# Mutating an antibody against a rhodanese-like protein

The target was a rhodanese-like domain-containing protein from Gammaproteobacteria.

Target sequence (residues named without a prefix): MSVNWISPAQFSELNLSLKNDILCLDIRSEQEHQLSHIPGSCLVTPHNIAHVRAESLLVYCQSGIRTERLSQTLENLQNKQIYLLEGGLDAWKAKGMKTQG

Starting antibody Fv (heavy chain H: and light chain L:, each numbered sequentially): VH: EVQLQESGPSLVKPSQTLSLTCSVTGDSVTKRMNSWIRKFPGNKLEYMGYISAGGKTGYHPSLKSRISITRDTSKNQHYLQLSSVTTEDTATYYCANGGLEYWGEGTLVTVSA VL: DIVLTQSPATLSVTPGDSVSLSCRASQSVELNLHWYQQKSHESPRLLIKYVSMLDSGIPSRFSGSGSGTDFTLSINSVETEDFGMYFCQQDLSDNPTFGGGTKLEIK

Modelled complex:
Amino acid sequence: MSVNWISPAQFSELNLSLKNDILCLDIRSEQEHQLSHIPGSCLVTPHNIAHVRAESLLVYCQSGIRTERLSQTLENLQNKQIYLLEGGLDAWKAKGMKTQG
Amino acid sequence: EVQLQESGPSLVKPSQTLSLTCSVTGDSVTKRMNSWIRKFPGNKLEYMGYISAGGKTGYHPSLKSRISITRDTSKNQHYLQLSSVTTEDTATYYCANGGLEYWGEGTLVTVSA
Amino acid sequence: DIVLTQSPATLSVTPGDSVSLSCRASQSVELNLHWYQQKSHESPRLLIKYVSMLDSGIPSRFSGSGSGTDFTLSINSVETEDFGMYFCQQDLSDNPTFGGGTKLEIK
Repeated sequence: MSVNWISPAQFSELNLSLKNDILCLDIRSEQEHQLSHIPGSCLVTPHNIAHVRAESLLVYCQSGIRTERLSQTLENLQNKQIYLLEGGLDAWKAKGMKTQG
Repeated sequence: EVQLQESGPSLVKPSQTLSLTCSVTGDSVTKRMNSWIRKFPGNKLEYMGYISAGGKTGYHPSLKSRISITRDTSKNQHYLQLSSVTTEDTATYYCANGGLEYWGEGTLVTVSA
Repeated sequence: DIVLTQSPATLSVTPGDSVSLSCRASQSVELNLHWYQQKSHESPRLLIKYVSMLDSGIPSRFSGSGSGTDFTLSINSVETEDFGMYFCQQDLSDNPTFGGGTKLEIK
């Protein structure tokens, strides 16, 4: 299984080629997504996350807690590299990283 | 194969601190979130709080001034402390793992003078 | 706090009947709604996560549906081992909450 936590700082330090291959997935509510989200991220549900075509994923929620509750379900996915955003969108914003609303 | 077992006193006096241990086997306490839930007489369930895999804690707002959740990674245990208990804290206490997929057997704690 | 209201409080049925248990949320929880079973002298057991995803080892006679504020747990052809308490739970918010429960009992 390839499910690992990554901080916003660690994510920003990734090779640009790797970063461009990572699809960001927002597991928050539709309302939360519309207020603020990581640019280019897709709003997903636990039911459809397995059908996402990208092989490398960054999964996030507001603080990381909802993502952690989902982590066992994510561990069952095959043939994917899954990163969980440590501290969620809150930590992303605290590091001054770009958001879209 | 994840198993959780609560332990601690079954009787605590008002104003004292309730201390419970959750012993975990089949998984590391650092791999998943560990939570405490209690069930009151009358079948009301209350989520009390958690300690995340990374060691961050979060608590029910009504308990925040009295609750502490900690862990010992070498013993593979996590702990609940609830201070200044009253008879209203009488409940069955459960520890749980992950997204509440695995629960301990529960331990009844009675708060009585 | 998101209040989850379960109905009915008690449901009396004969084995073989099909039943539906309701959980209504005071505000939208989207798909962050889960179902647990608790039999006498046992701990809660996860049945269904995220509205409709059966947990490992749960019989296919259990199913879940709904979204937002209105959710249903269905049991197709109740078996004797199904009697007990059923709770819904939301974890969309930082303060997860449980419903008051439905008792499924033999008629």

Every structure and binding effect here was computed, and only experiments could confirm them.

## Round 1: Glutamine in place of L:Lys49

The framework residue L:Lys49, which hydrogen-bonded to the target's Thr73, became glutamine. The mutation had no real effect on predicted binding, and the starting design stayed. Glutamine made the same bond, suggesting that Thr73 needed a polar partner but not a positive charge.

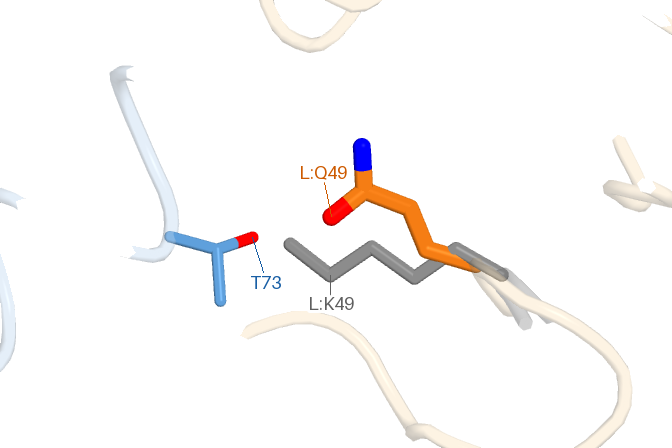
Glutamine (orange) in place of L:Lys49 (gray), with the target's Thr73 (blue). These views use one predicted model apiece and draw its polar contacts as dashes; some don't hold up in repeat predictions, and the text doesn't count them.

## Round 2: Proline in place of H:Ala53, aspartate in place of L:Tyr50

H:Ala53, in CDR-H2, made a backbone hydrogen bond to Glu68. L:Tyr50, in CDR-L2, rested against Pro46 and Leu70 while its backbone bonded to His47. Predicted binding with proline and aspartate at these positions worsened, and both were dropped.

Proline met Trp5 but gave up the Glu68 bond, while aspartate kept Pro46 and His47 but lost Leu70. Elsewhere, L:Asp91 gained a salt bridge to Arg69 and L:Asp94 a bond to Ser63, but the H:Arg32 salt bridge to Glu75 and the H:Glu101 contact with Gln72 disappeared. A small, charged side chain was probably a poor match for the nonpolar patch, though either mutation could have been responsible.

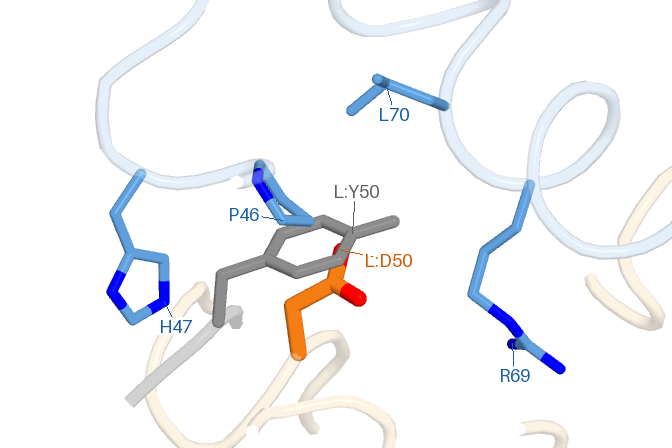
Aspartate in place of L:Tyr50, with the target's Pro46, His47, Arg69 and Leu70.

## Round 3: Threonine in place of L:Asp91, asparagine in place of L:Ser93

Both mutations fell in CDR-L3, where L:Asp91 lay against Arg69 and bonded to it through the backbone, and L:Ser93 only grazed it. The variant was predicted to be about as able to bind the target, and was not kept. Threonine retained the packing without the bond, and asparagine remained marginal. That bond and the negative charge seemed dispensable here.

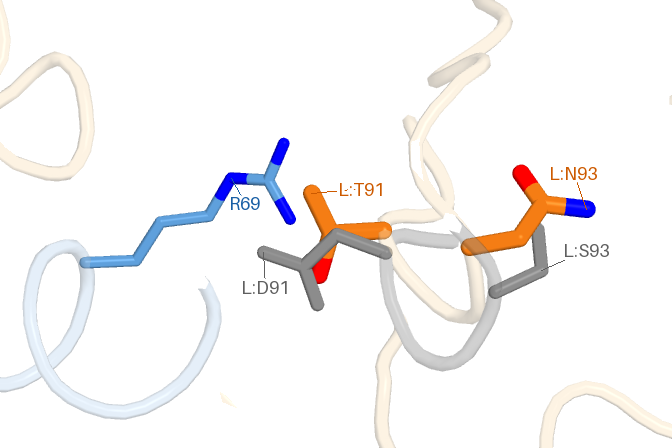
Threonine in place of L:Asp91 and asparagine in place of L:Ser93, with the target's Arg69.

## Round 4: Aspartate in place of H:Tyr50

The heavy chain's own Tyr50, in CDR-H2, leaned on Ile65 before becoming aspartate. The computed effect on binding was neutral, so tyrosine stayed. Aspartate formed a salt bridge with Arg69 and H:Ala53 reached Trp5, but the Ile65 contact went, as did the packing of H:Met33 against Ile65 and Arg69. The new charge pair may simply have offset the lost packing.

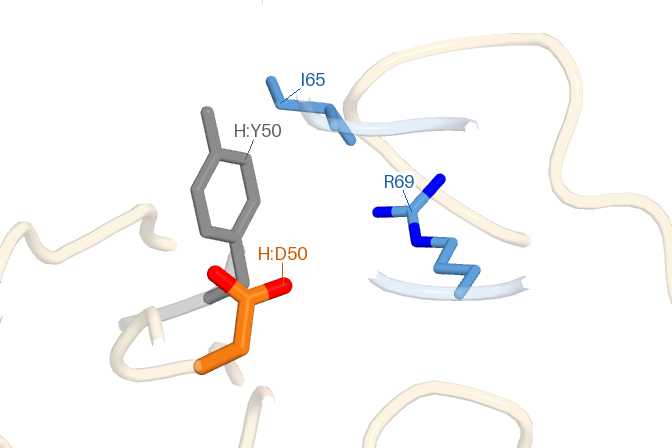
Aspartate in place of H:Tyr50, with the target's Ile65 and Arg69.

## Round 5: Tyrosine in place of L:Ser52

L:Ser52, in CDR-L2, hydrogen-bonded to His47. With tyrosine there, modelled binding worsened, and serine was retained. The tyrosine found no stable contact with the target. Both residues carry a hydroxyl, but tyrosine's sits much farther from the backbone and probably overshot the histidine.

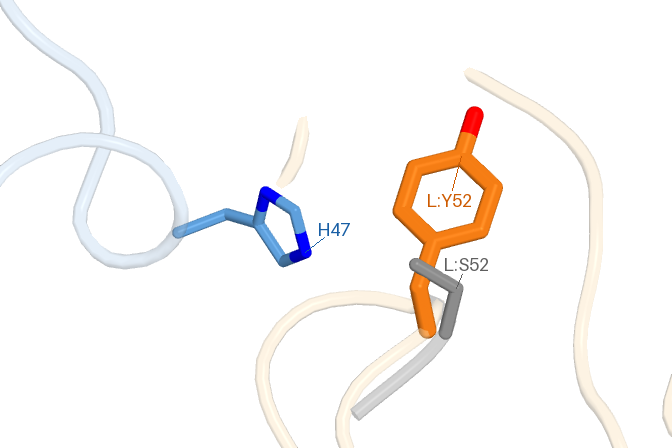
Tyrosine in place of L:Ser52, with the target's His47.

## Round 6: Serine in place of L:Glu30

L:Glu30, in CDR-L1, touched Ser29 and bonded to the backbone of the target's Glu30, whose negative charge lay close to its own. Serine was expected to leave the antibody about as able to bind, and was not adopted. It made no lasting contact, so relief from repulsion may have balanced the lost interactions.

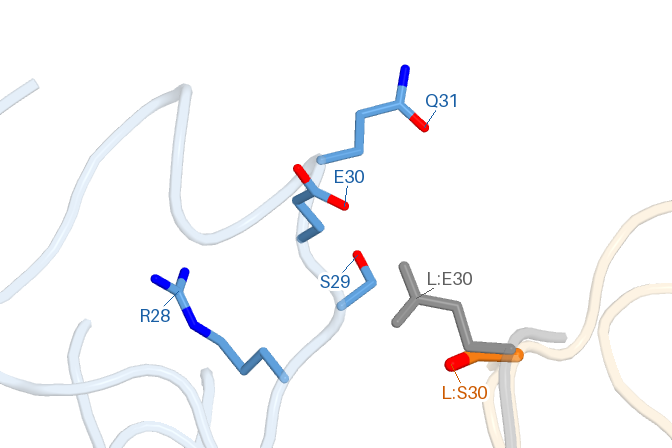
Serine in place of L:Glu30, with the target's Arg28, Ser29, Glu30 and Gln31.

## Round 7: Tryptophan in place of H:Tyr50, lysine in place of H:Ser52

These mutations enlarged two CDR-H2 residues: H:Tyr50, which sat against Ile65, and H:Ser52, which brushed Ile65 and Glu68. The pair was predicted to be strongly unfavorable and was discarded. The antibody could not be placed reliably on the target, leaving no contacts to interpret. Crowding near Ile65 was one possible cause.

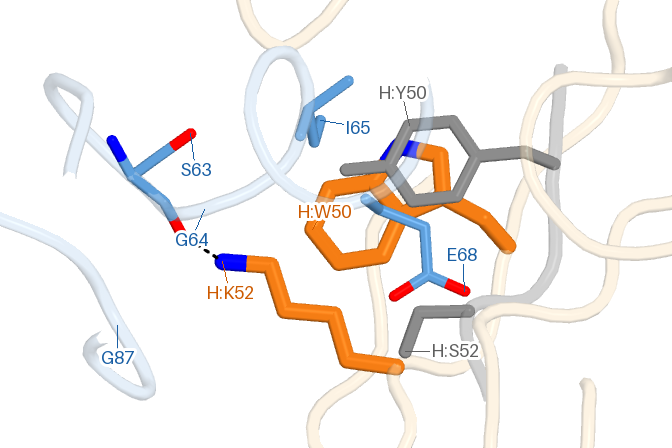
Tryptophan in place of H:Tyr50 and lysine in place of H:Ser52, with the target's Ser63, Gly64, Ile65, Glu68 and Gly87.

## Round 8: Histidine in place of H:Tyr102, arginine in place of L:Tyr50

H:Tyr102, in CDR-H3, skimmed Gln72, while L:Tyr50 covered Pro46 and Leu70 and bonded to His47. Predicted binding with histidine and arginine worsened sharply, and neither was kept. The antibody adopted a different pose, with histidine making no consistent contact and arginine just reaching Asn15. Losing the light-chain ring may have unseated it, although the two mutations were not tested apart.

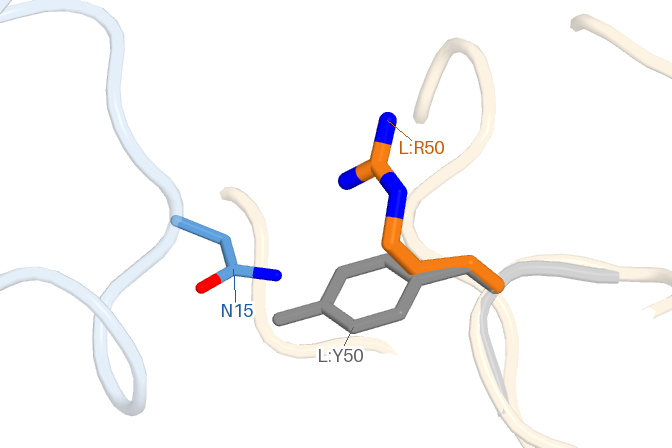
Arginine in place of L:Tyr50, with the target's Asn15 and the previous binder superimposed on the new pose.

## Round 9: Valine in place of H:Glu101

H:Glu101, in CDR-H3, packed against Gln72. The valine variant was predicted to be better able to bind the target and became the best design so far. Valine kept that contact, and L:Leu31 gained one with His47. Glutamate had formed no salt bridge with the target, so a compact nonpolar residue probably did the same job without the cost of stripping water from a charge.

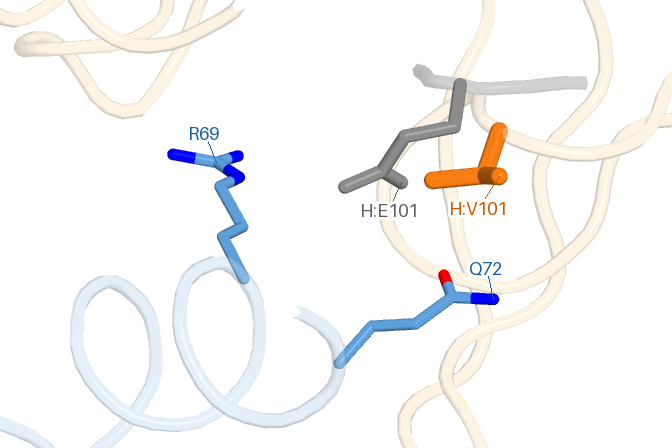
Valine in place of H:Glu101, with the target's Arg69 and Gln72.

## Round 10: Alanine in place of H:Ser52, leucine in place of H:Gly54

In CDR-H2, H:Ser52 lightly touched Ile65 and Glu68, and H:Gly54 had no regular partner. Alanine and leucine were computed to be favorable together, and both joined H:Val101 in the best design so far.

Alanine stayed as marginal as serine, while leucine settled against Trp5 and Glu86. Its branched hydrocarbon suited an aromatic ring and offered a plausible explanation, but no variant separated it from the alanine.

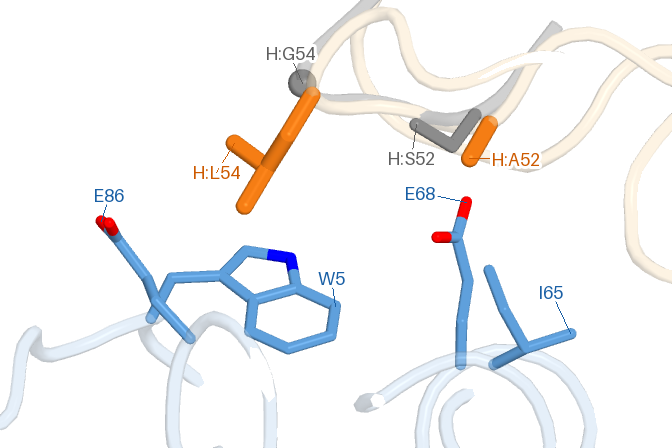
Alanine in place of H:Ser52 and leucine in place of H:Gly54, with the target's Trp5, Ile65, Glu68 and Glu86.

## Round 11: Arginine in place of H:Tyr102, leucine in place of L:Lys49

H:Tyr102 had only a faint contact with Gln72, and L:Lys49 bonded to Thr73. With arginine and leucine, expected binding fell far below that of the best design so far, and the pair was dropped. Arginine held no contact, and leucine, whose side chain cannot hydrogen-bond, hardly reached Thr73. This fitted the polar preference suggested in round 1, but H:Tyr102 might also have mattered, perhaps by supporting its loop.

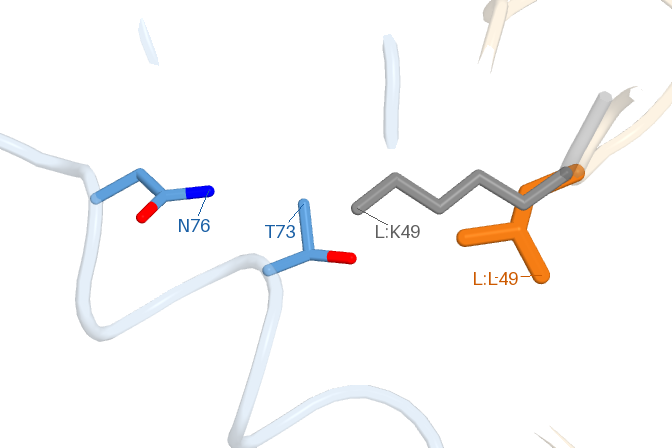
Leucine in place of L:Lys49, with the target's Thr73 and Asn76.

## Round 12: Leucine in place of H:Ala53, serine in place of H:Gly98

The backbone of H:Ala53 bonded to Glu68, and H:Gly98, in CDR-H3, grazed Gln72. Leucine and serine were predicted to leave the antibody less able to bind, and were set aside.

The new leucine lay against Glu86 and Gly87 without the Glu68 bond, and neighboring H:Leu54 lost Trp5. Serine touched Ile65 and bonded to Glu68 through both backbone and side chain. Extra bulk at H:53 may have displaced CDR-H2, outweighing those gains.

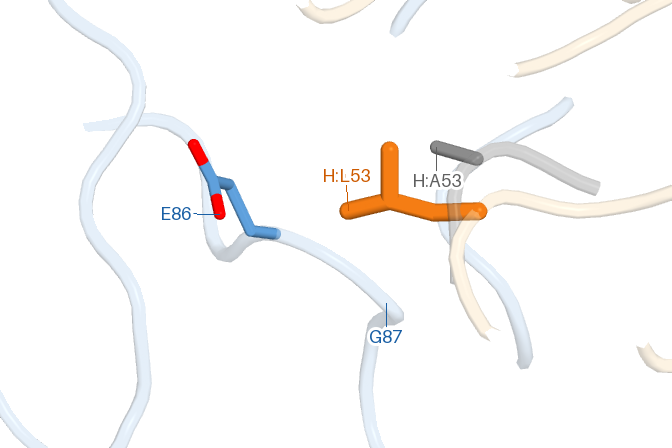
Leucine in place of H:Ala53, with the target's Glu86 and Gly87 and the previous binder superimposed on the new pose.

## Round 13: Tryptophan in place of H:Val101, proline in place of L:Tyr50

H:Val101 rested on Gln72, and L:Tyr50 engaged Pro46, His47 and Leu70. Tryptophan and proline were highly unfavorable in the prediction and were rejected. No trustworthy pose emerged. Tryptophan might have been too large, or proline might have distorted CDR-L2 while removing its ring.

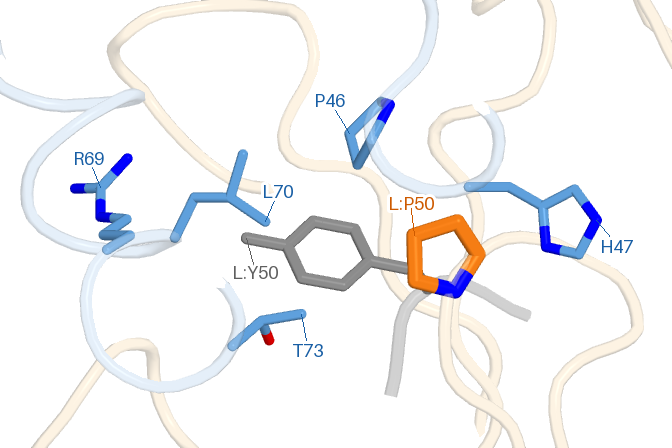
Proline in place of L:Tyr50, with the target's Pro46, His47, Arg69, Leu70 and Thr73.

## Round 14: Glutamate in place of H:Gly98, isoleucine in place of L:Leu31

H:Gly98 scarcely met Gln72, while L:Leu31, in CDR-L1, contacted Thr45 and His47. Modelled binding with glutamate and isoleucine worsened, so neither was carried forward.

Glutamate bonded to Ser71 and the backbone of Gln72, and also packed against Gln72. Isoleucine kept Thr45 but exchanged His47 for Pro46. These contacts did not explain the decline. As in round 12, giving H:98 a side chain added bonds without a predicted benefit, perhaps because the loop relied on glycine's flexibility.

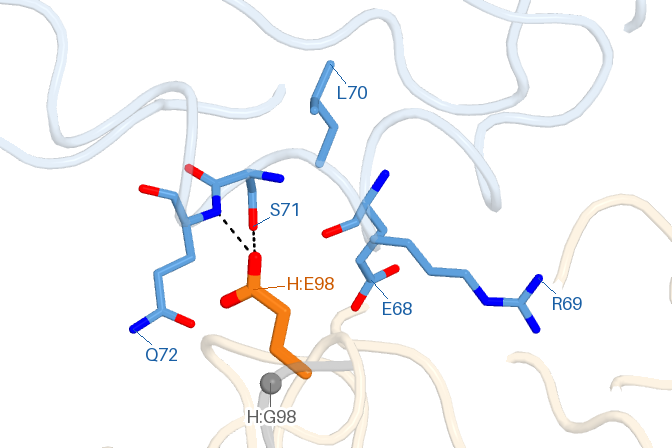
Glutamate in place of H:Gly98, with the target's Glu68, Arg69, Leu70, Ser71 and Gln72.

## Round 15: Phenylalanine in place of L:Tyr50

This mutation removed just the hydroxyl from L:Tyr50, the partner of Pro46, His47 and Leu70. The variant was predicted to be less able to bind, and tyrosine stayed. Phenylalanine preserved both the packing and the backbone bond, so the contacts offered no explanation. The hydroxyl apparently contributed something beyond the ring alone.

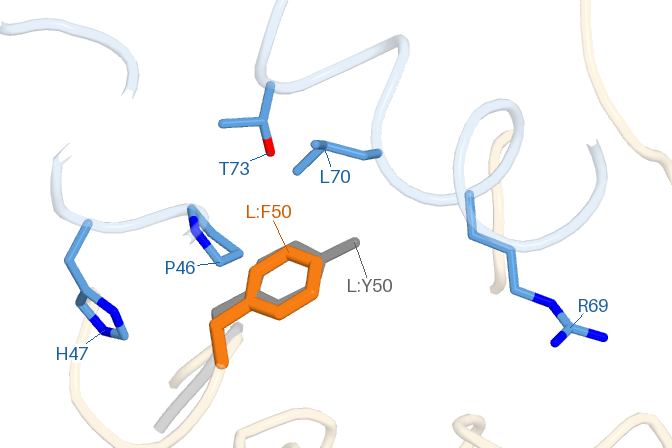
Phenylalanine in place of L:Tyr50, with the target's Pro46, His47, Arg69, Leu70 and Thr73.

## Round 16: Serine in place of H:Ala53, isoleucine in place of L:Asn95

H:Ala53 bonded to Glu68 through its backbone, and L:Asn95, in CDR-L3, had no stable target contact. Serine and isoleucine were predicted to be favorable, and both entered the best design so far.

Serine kept the backbone bond and added side-chain bonds to Trp5 and Glu68. It was probably small enough to preserve the geometry that proline and leucine had lost. Isoleucine made no steady contact itself, but the backbones of L:Ser93 and L:Asp94 now bonded to Arg69, and L:Pro96 packed against it. Isoleucine may have reshaped that loop, so either mutation could have contributed.

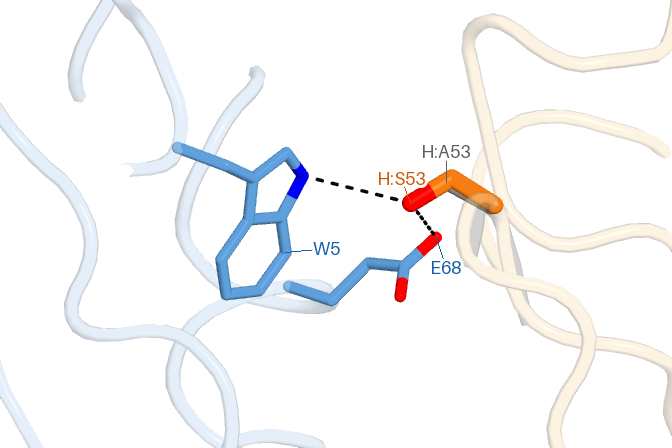
Serine in place of H:Ala53, with the target's Trp5 and Glu68.

## The final design

The round 16 design was the best overall, with a confidently modelled interface and far better predicted binding than the start. It carried H:Ala52, H:Ser53, H:Leu54, H:Val101 and L:Ile95.

Final sequence: VH: EVQLQESGPSLVKPSQTLSLTCSVTGDSVTKRMNSWIRKFPGNKLEYMGYIASLGKTGYHPSLKSRISITRDTSKNQHYLQLSSVTTEDTATYYCANGGLVYWGEGTLVTVSA VL: DIVLTQSPATLSVTPGDSVSLSCRASQSVELNLHWYQQKSHESPRLLIKYVSMLDSGIPSRFSGSGSGTDFTLSINSVETEDFGMYFCQQDLSDIPTFGGGTKLEIK

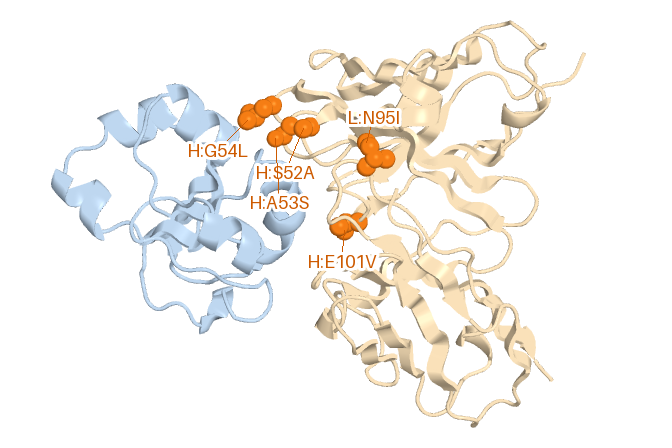
The final complex, with the target pale blue, the binder pale orange and side chains that differ from the start as orange spheres.

## What this target wants from a binder

Along the target's helix from Ile65 to Glu75, the predictions favored compact, nonpolar H:Val101 against Gln72. H:Met33 and H:Tyr50 covered Ile65, H:Arg32 paired with Glu75, and CDR-L3 held Arg69 largely through its backbone. Thr73 accepted either polar residue tried at L:49. Around Trp5, Glu68 and Glu86, the favored combination was small H:Ala52, hydrogen-bonding H:Ser53 and hydrophobic H:Leu54, though each arrived with another mutation.

At Pro46, His47 and Leu70, the predictions favored tyrosine at L:50, even over phenylalanine, and a short hydrogen-bonding side chain at L:52, with L:Leu31 and L:Met53 packing alongside. Replacing L:Tyr50 or lengthening L:Ser52 gave the clearest warnings. On the weaker evidence of paired mutations, the predictions also argued against bulk at H:52 and H:53, a side chain at H:98, leucine at L:49 and loss of H:Tyr102.